# Side-chain preferences of a nanobody against a histidine phosphatase family protein

The starting design is a 114-residue nanobody (VHH) directed at a histidine phosphatase family protein from Gammaproteobacteria. All structures and effects on binding come from computation, and none was measured by experiment.

Target sequence: MRTLLLMRHAKSDWAQGGASDIERLLNERGKKAAVRMGQWLVQQQLYPAVVVCSIANRTRETLSGLRRHLNINAEQIHFEQRAYLADVQMLLQLIAEQSESSDQQHPVLLIAHNPGLEALLVYLCGTEIPLSASGKLVPSATIAQIQLPDSWYDLRRGCGSLQCIVRPGELDRD

Starting design: QVQLQESGGGLVQAGGSLRLSCAASGSISDDDYAGWYRQAPGKQREFVAISIGSSTLYAGSVKGRFTISRDNAKNTVYLQMNSLEPEDTAVYYCNVLKDITEYWGQGTQVTVSA

Residues are numbered sequentially along each chain, not by an antibody scheme. In the binder's CDR3, L97, I100 and E102 cover a patch formed by target D87, V88, Q89, L92 and Y123. Binder Y33 (CDR1) and I50 (CDR2) rest on target V122, L57 (CDR2) lies against target loop residues T127, L131 and L137, and the backbone of D31 (CDR1) hydrogen-bonds to target R157. From the framework, F47 meets target L137, W104 meets target P115, and G60 forms a backbone hydrogen bond with target G135.

Mutations always refer to the binder. Each mutant is built on, and compared with, the current lead, which is initially the starting design.

## The CDR2 and CDR3 contacts

T56A/L57I alters neighboring CDR2 residues: T56 only grazes target T127, while L57 packs against target T127, L131 and L137. The predicted effect is favorable for binding, and the mutant becomes the current lead. A56 remains peripheral, and I57 keeps T127 and L131 but gives up L137. A β-branched side chain may suit the local backbone, but the contacts do not explain the gain, and neither mutation is tested alone.

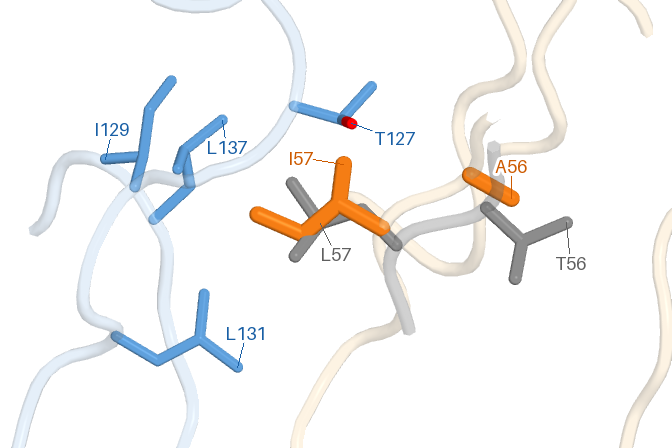
T56A/L57I beside target T127, I129, L131 and L137, with old side chains in gray, new ones in orange and target residues in blue. Here and below, any dashes link polar atoms that lie close in one sampled model; a bond that most other predictions lack is treated as absent in the text.

I100S/E102S places two serines in CDR3, where I100 packs on target Q89, L92 and Y123 and E102 lies against the like-charged target D87. Predicted binding by this mutant trails that of the current lead. S102 hydrogen-bonds to D87 and, through its backbone, to Q89, but S100 hardly reaches the patch, and binder I52 leaves target V122. The lost nonpolar packing plausibly outweighs the new hydrogen bonds.

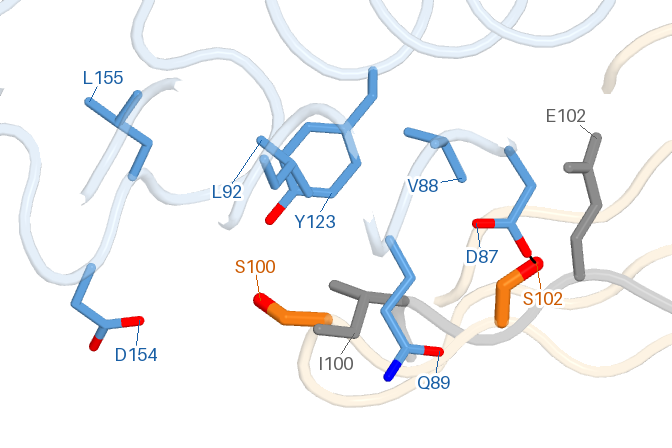
I100S/E102S with target D87, V88, Q89, L92 and Y123 among the residues drawn.

I100V/E102Q trims the same isoleucine and replaces the acid next to target D87 with an amide. In this mutant, modelled recognition of the target improves over the current lead, and both mutations are carried forward. V100 still packs on target Q89 and L92 and gains a backbone-to-backbone hydrogen bond with Q89. Q102 packs on target D87 and V88 and hydrogen-bonds to the V88 backbone. The pair probably relieves charge repulsion while preserving a nonpolar contact, although the two contributions cannot be separated.

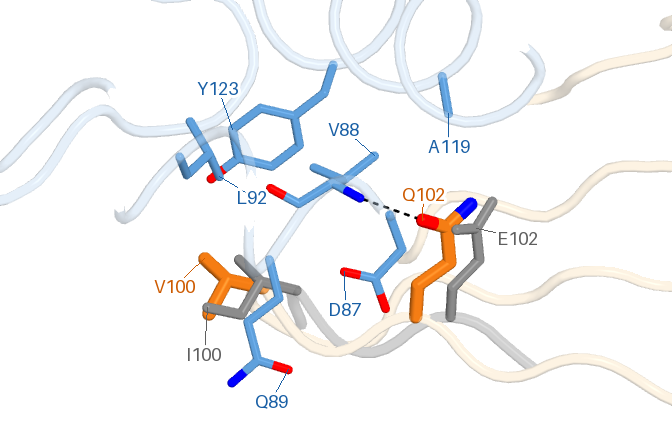
I100V/E102Q near target D87, V88, Q89, L92 and Y123.

S55V/I57Q changes two CDR2 residues that rest on target T127, with I57 also touching target L131. The mutant is predicted to hurt binding severely. No reliable pose emerges, so its contacts cannot be described. An amide may be a poor substitute against L131, or valine may fit badly at position 55.

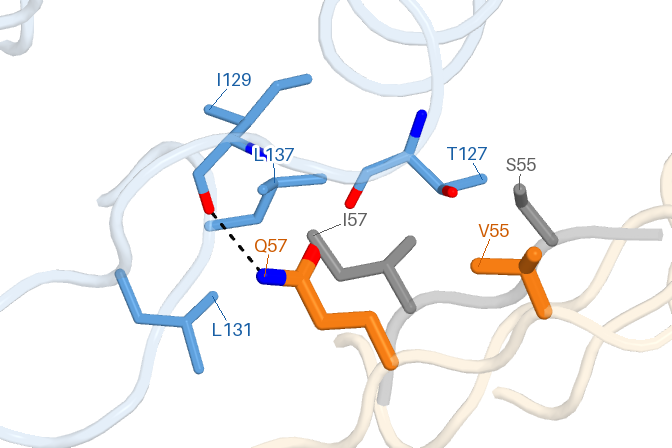
S55V/I57Q and target T127, I129, L131 and L137.

G53V/Q102N adds a side chain at G53, which has no consistent target contact, and shortens the glutamine that reaches the backbone of target V88. Predicted binding worsens sharply. V53 finds no stable partner, N102 retains only target D87, and binder I52 loses target V122. Asparagine is probably too short to reach V88, and removing a glycine may also strain CDR2.

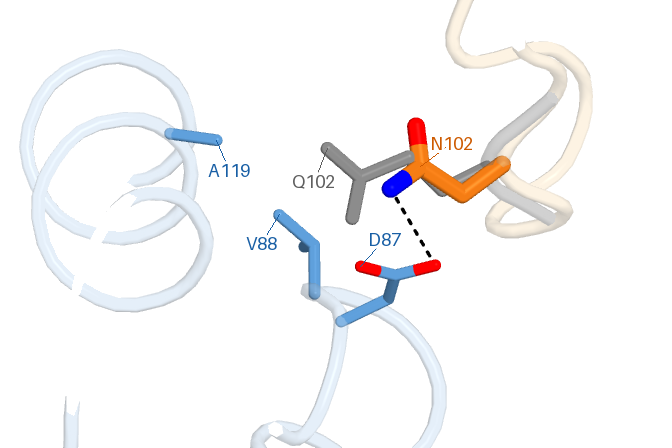
Q102N next to target D87, V88 and A119.

T101Y/Q102R enlarges T101, which hydrogen-bonds to target Q89, and puts a positive charge in place of Q102, which sits on target D87 and V88. The computed effect is strongly unfavorable for binding. R102 forms a salt bridge with D87 but loses V88, and Y101 merely packs on Q89. Farther away, binder Y33, I52 and S55 lose target A119, V122 and T127, respectively. The larger residues may shift the whole binder, at a cost the salt bridge does not repay.

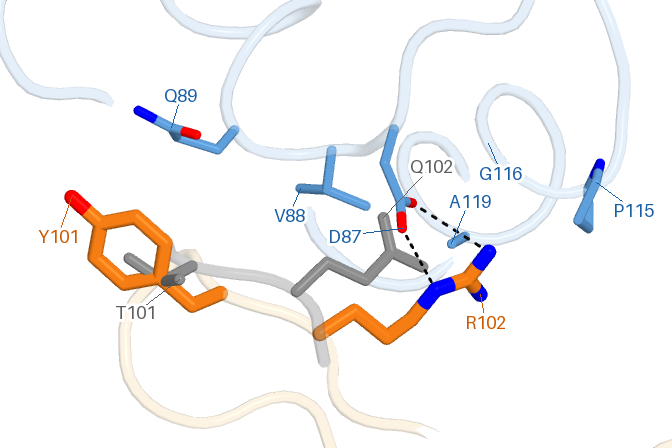
T101Y/Q102R with target D87, V88, Q89, P115, G116 and A119.

I57V/Q102F shortens the side chain on target T127 and L131 and substitutes a ring for the amide bonded to target V88. Expected binding falls far behind that of the current lead. The mutant cannot be placed on the target with confidence, which leaves the cause uncertain. Valine offers less packing surface, and phenylalanine has no side-chain group to make the hydrogen bond.

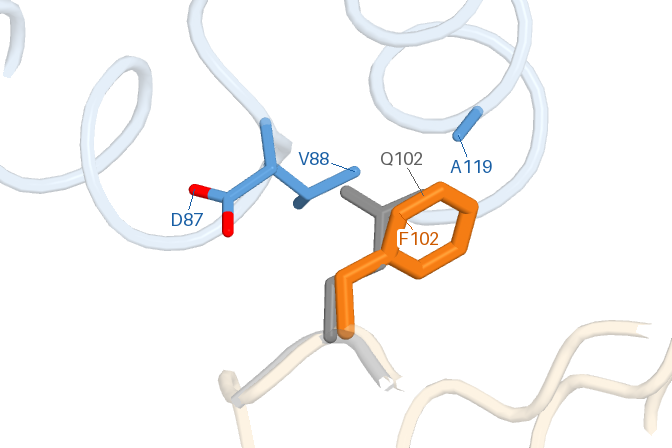
Q102F beside target D87, V88 and A119.

## CDR1, CDR2 and the surface around target V122

Y58F removes the hydroxyl from a CDR2 tyrosine that only brushes target L131. Modelled recognition is about equal to that of the current lead, which is kept. F58 is just as marginal a contact, suggesting that the hydroxyl contributes little.

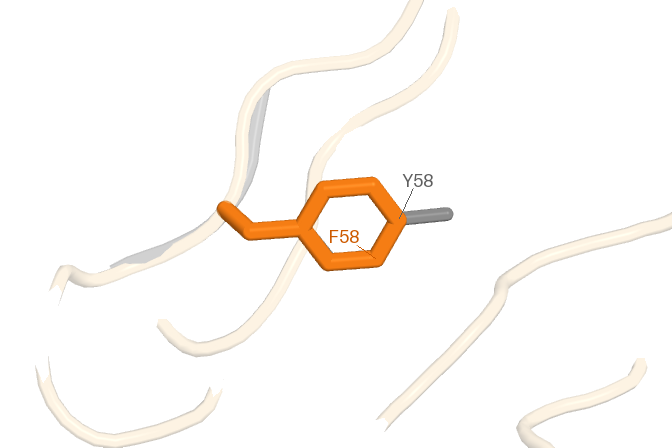
Y58F, with no target residue close enough to be drawn.

S55A removes the hydroxyl from the serine resting on target T127. The mutation is predicted to hurt binding and is not retained. A55 scarcely meets T127, so the serine oxygen probably completes a close fit against this small polar residue.

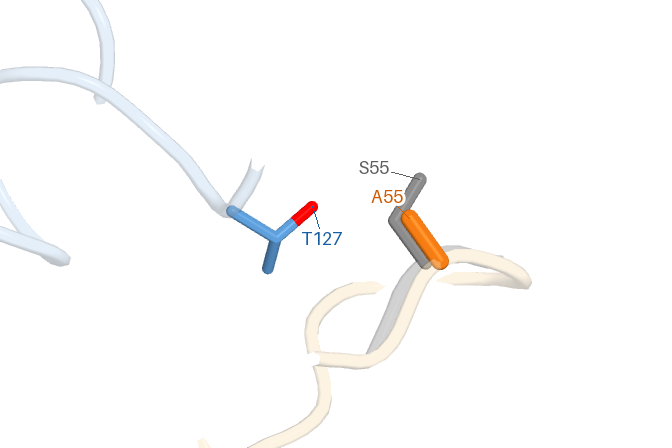
S55A next to target T127.

Y33R replaces the CDR1 ring that lies on target A119 and V122 with a long, charged side chain. Computed binding worsens greatly, and no dependable pose is obtained. A likely reason is that the positive charge would sit on a nonpolar helix surface and close to target R157.

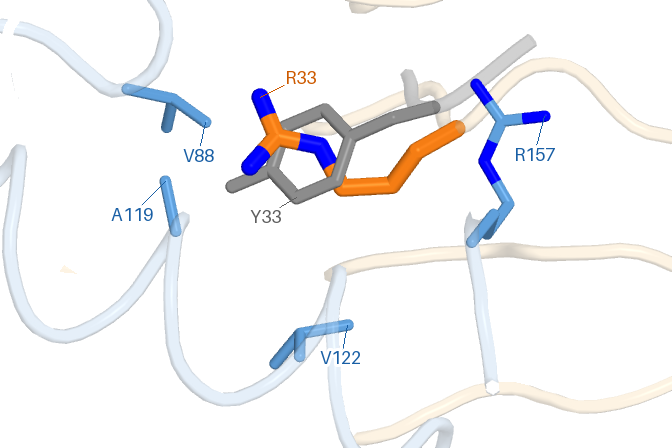
Y33R among target V88, A119, V122 and R157.

D31Y/Y58H changes D31, which in the current lead has a salt bridge and a backbone hydrogen bond to target R157, together with Y58 at the fringe of target L131. The predicted effect is roughly neutral for binding, and the current lead stands. Y31 only grazes R157, H58 stays peripheral, and binder Y33 loses target V122. However, binder D32 now packs on target Y123 and bonds to R157 through its backbone, while I52 reaches target G126. These gains may offset the losses, and the salt bridge appears replaceable.

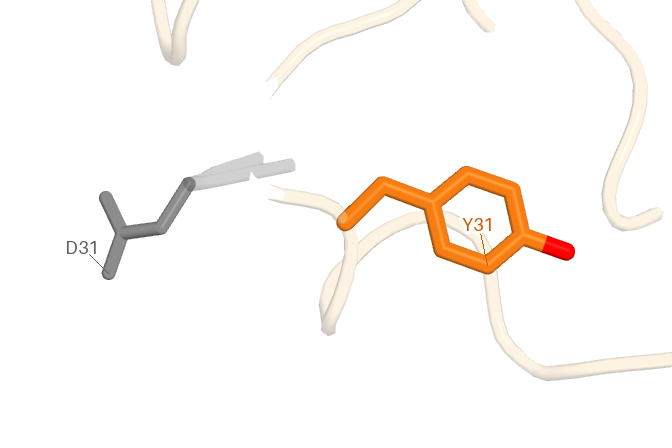
D31Y, with the old binder laid onto the new pose and no target residue near enough to be drawn.

I57Q/V100T makes two nonpolar contacts polar: I57 on target T127 and L131, and V100 on target Q89 and L92. Predicted binding by this mutant trails the current lead by a wide margin. Q57 hydrogen-bonds to the backbone of target T127 and I129, and T100 keeps the backbone bond to Q89 while packing on L92 and target Y123. Binder Y33 moves from target A119 toward R157 and the V122 backbone, and I52 and S55 lose their packing on V122 and T127. The added hydrogen bonds probably fail to pay for burying polar groups and loosening CDR2.

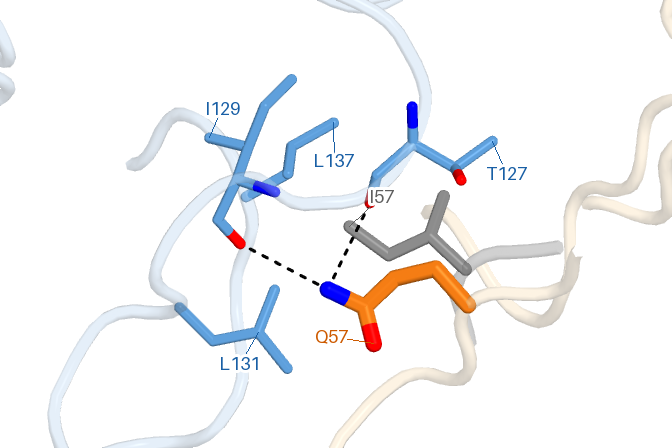
I57Q with target T127, I129, L131 and L137.

D31N/I57L neutralizes the acid paired with target R157 and restores the original leucine against target T127 and L131. Modelled recognition is poorer than in the current lead. N31 hydrogen-bonds to R157 without a salt bridge, and L57 regains target L137. Binder Y33 again shifts from target A119 toward R157, and the packing of I52 and S55 is again lost. The result is consistent with isoleucine seating CDR2 better than leucine, though D31N may share responsibility.

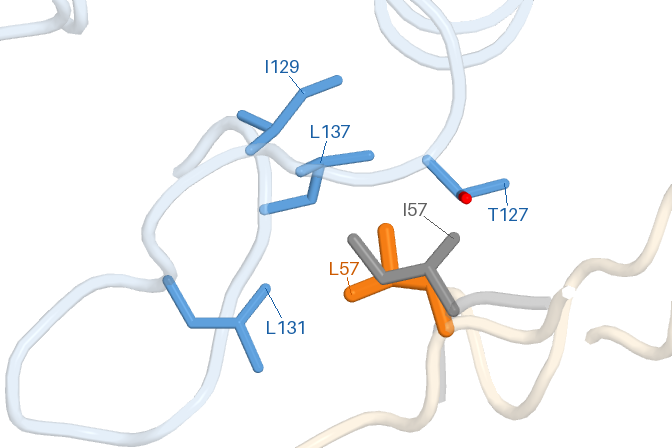
I57L with target T127, I129, L131 and L137.

Y33Q exchanges the ring on target A119 and V122 for a neutral, flexible amide. The mutation is predicted to help binding greatly, and the mutant becomes the current lead. Q33 hydrogen-bonds to the backbone of target A119 and Y123 and to R157, while packing on V122 and R157. Binder I57 also gains target I129, and V100 gains Y123. Glutamine apparently satisfies polar groups along the helix without the bulk of tyrosine or the charge of arginine, allowing both flanking loops to settle closer.

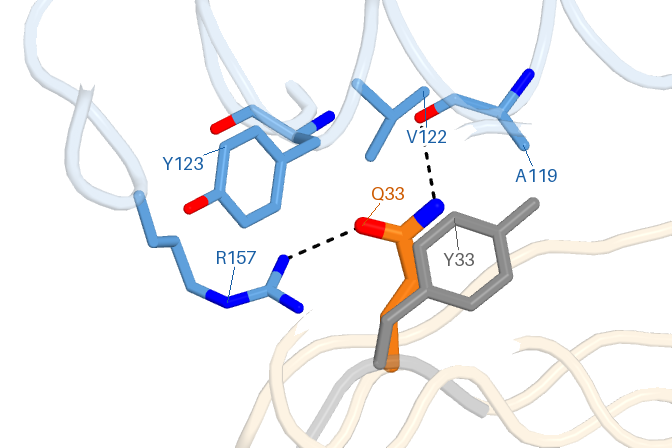
Y33Q among target A119, V122, Y123 and R157.

## The flanking contacts and the base of CDR2

S55H/Q102F introduces rings at S55, which packs on target T127, and at Q102, which packs on target D87 and hydrogen-bonds to V88. Expected binding worsens markedly. H55 makes only glancing contact with T127. F102 spreads over target D87, V88, G116 and A119 but lacks the hydrogen bond. Either mutation could be responsible, and the broader contact of F102 does not rescue the pair.

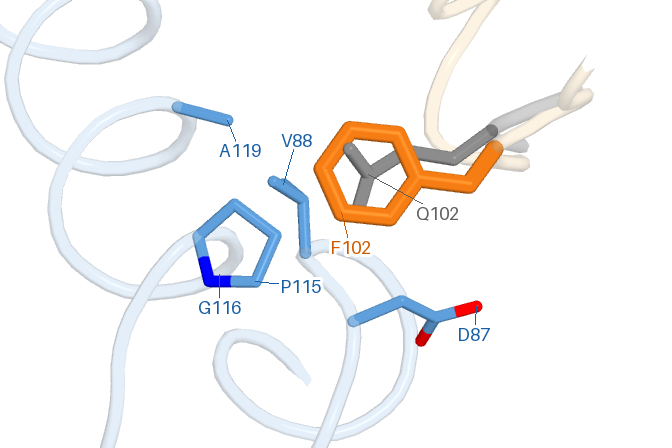
Q102F with target D87, V88, P115, G116 and A119.

I50P places proline at the base of CDR2, where isoleucine packs on target V122. The computed effect is highly unfavorable for binding. P50 hardly touches V122, and binder I57 loses target I129, although F47 gains target K136 and the L97 backbone bonds to target R157. Proline probably both removes nonpolar packing and distorts the strand that supports CDR2.

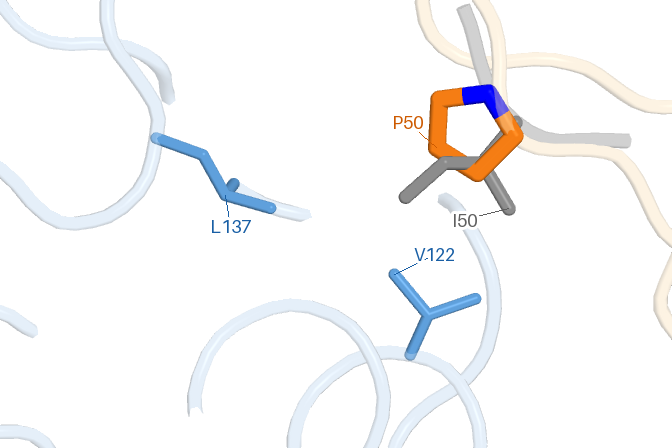
I50P near target V122 and L137.

## What the target wants from a binder

The best design overall is Y33Q/T56A/L57I/I100V/E102Q. Its interface is modelled with confidence, and its predicted binding is far better than that of the starting design.

Final design: QVQLQESGGGLVQAGGSLRLSCAASGSISDDDQAGWYRQAPGKQREFVAISIGSSAIYAGSVKGRFTISRDNAKNTVYLQMNSLEPEDTAVYYCNVLKDVTQYWGQGTQVTVSA

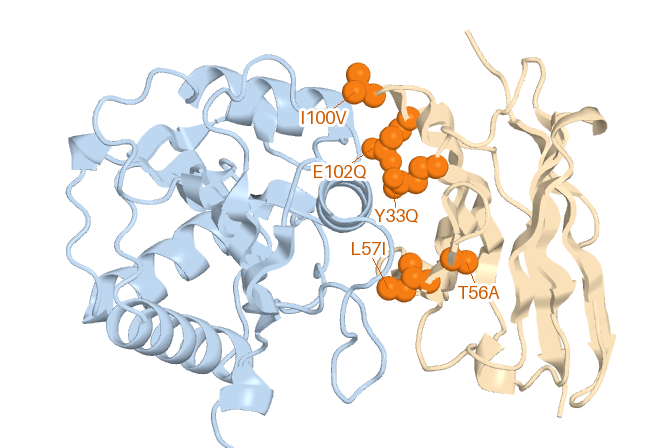
The whole final complex, with the target in pale blue, the binder in pale orange and side chains that differ from the start as orange spheres.

The predictions favor nonpolar packing combined with neutral amides that reach the target's backbone. The clearest case is glutamine at binder position 33, between target A119, V122, Y123 and R157. The others, supported only by paired mutations, are glutamine at 102 against target D87 and V88, valine at 100 on target Q89, L92 and Y123, and isoleucine at 57 on target T127, I129 and L131. The predictions also favor keeping I50 on target V122 and S55 on target T127. Positions 31 and 58 appear more tolerant, and the framework contacts remain untested.

The substitutions to avoid on predicted grounds are arginine at 33, proline at 50 and alanine at 55. Polar residues at 57 or 100, larger residues at 55, and shorter, aromatic or positively charged residues at 102 are also suspect, since each appears only in double mutants that fare worse. An added hydrogen bond or salt bridge does not reliably improve predicted binding when packing elsewhere is lost.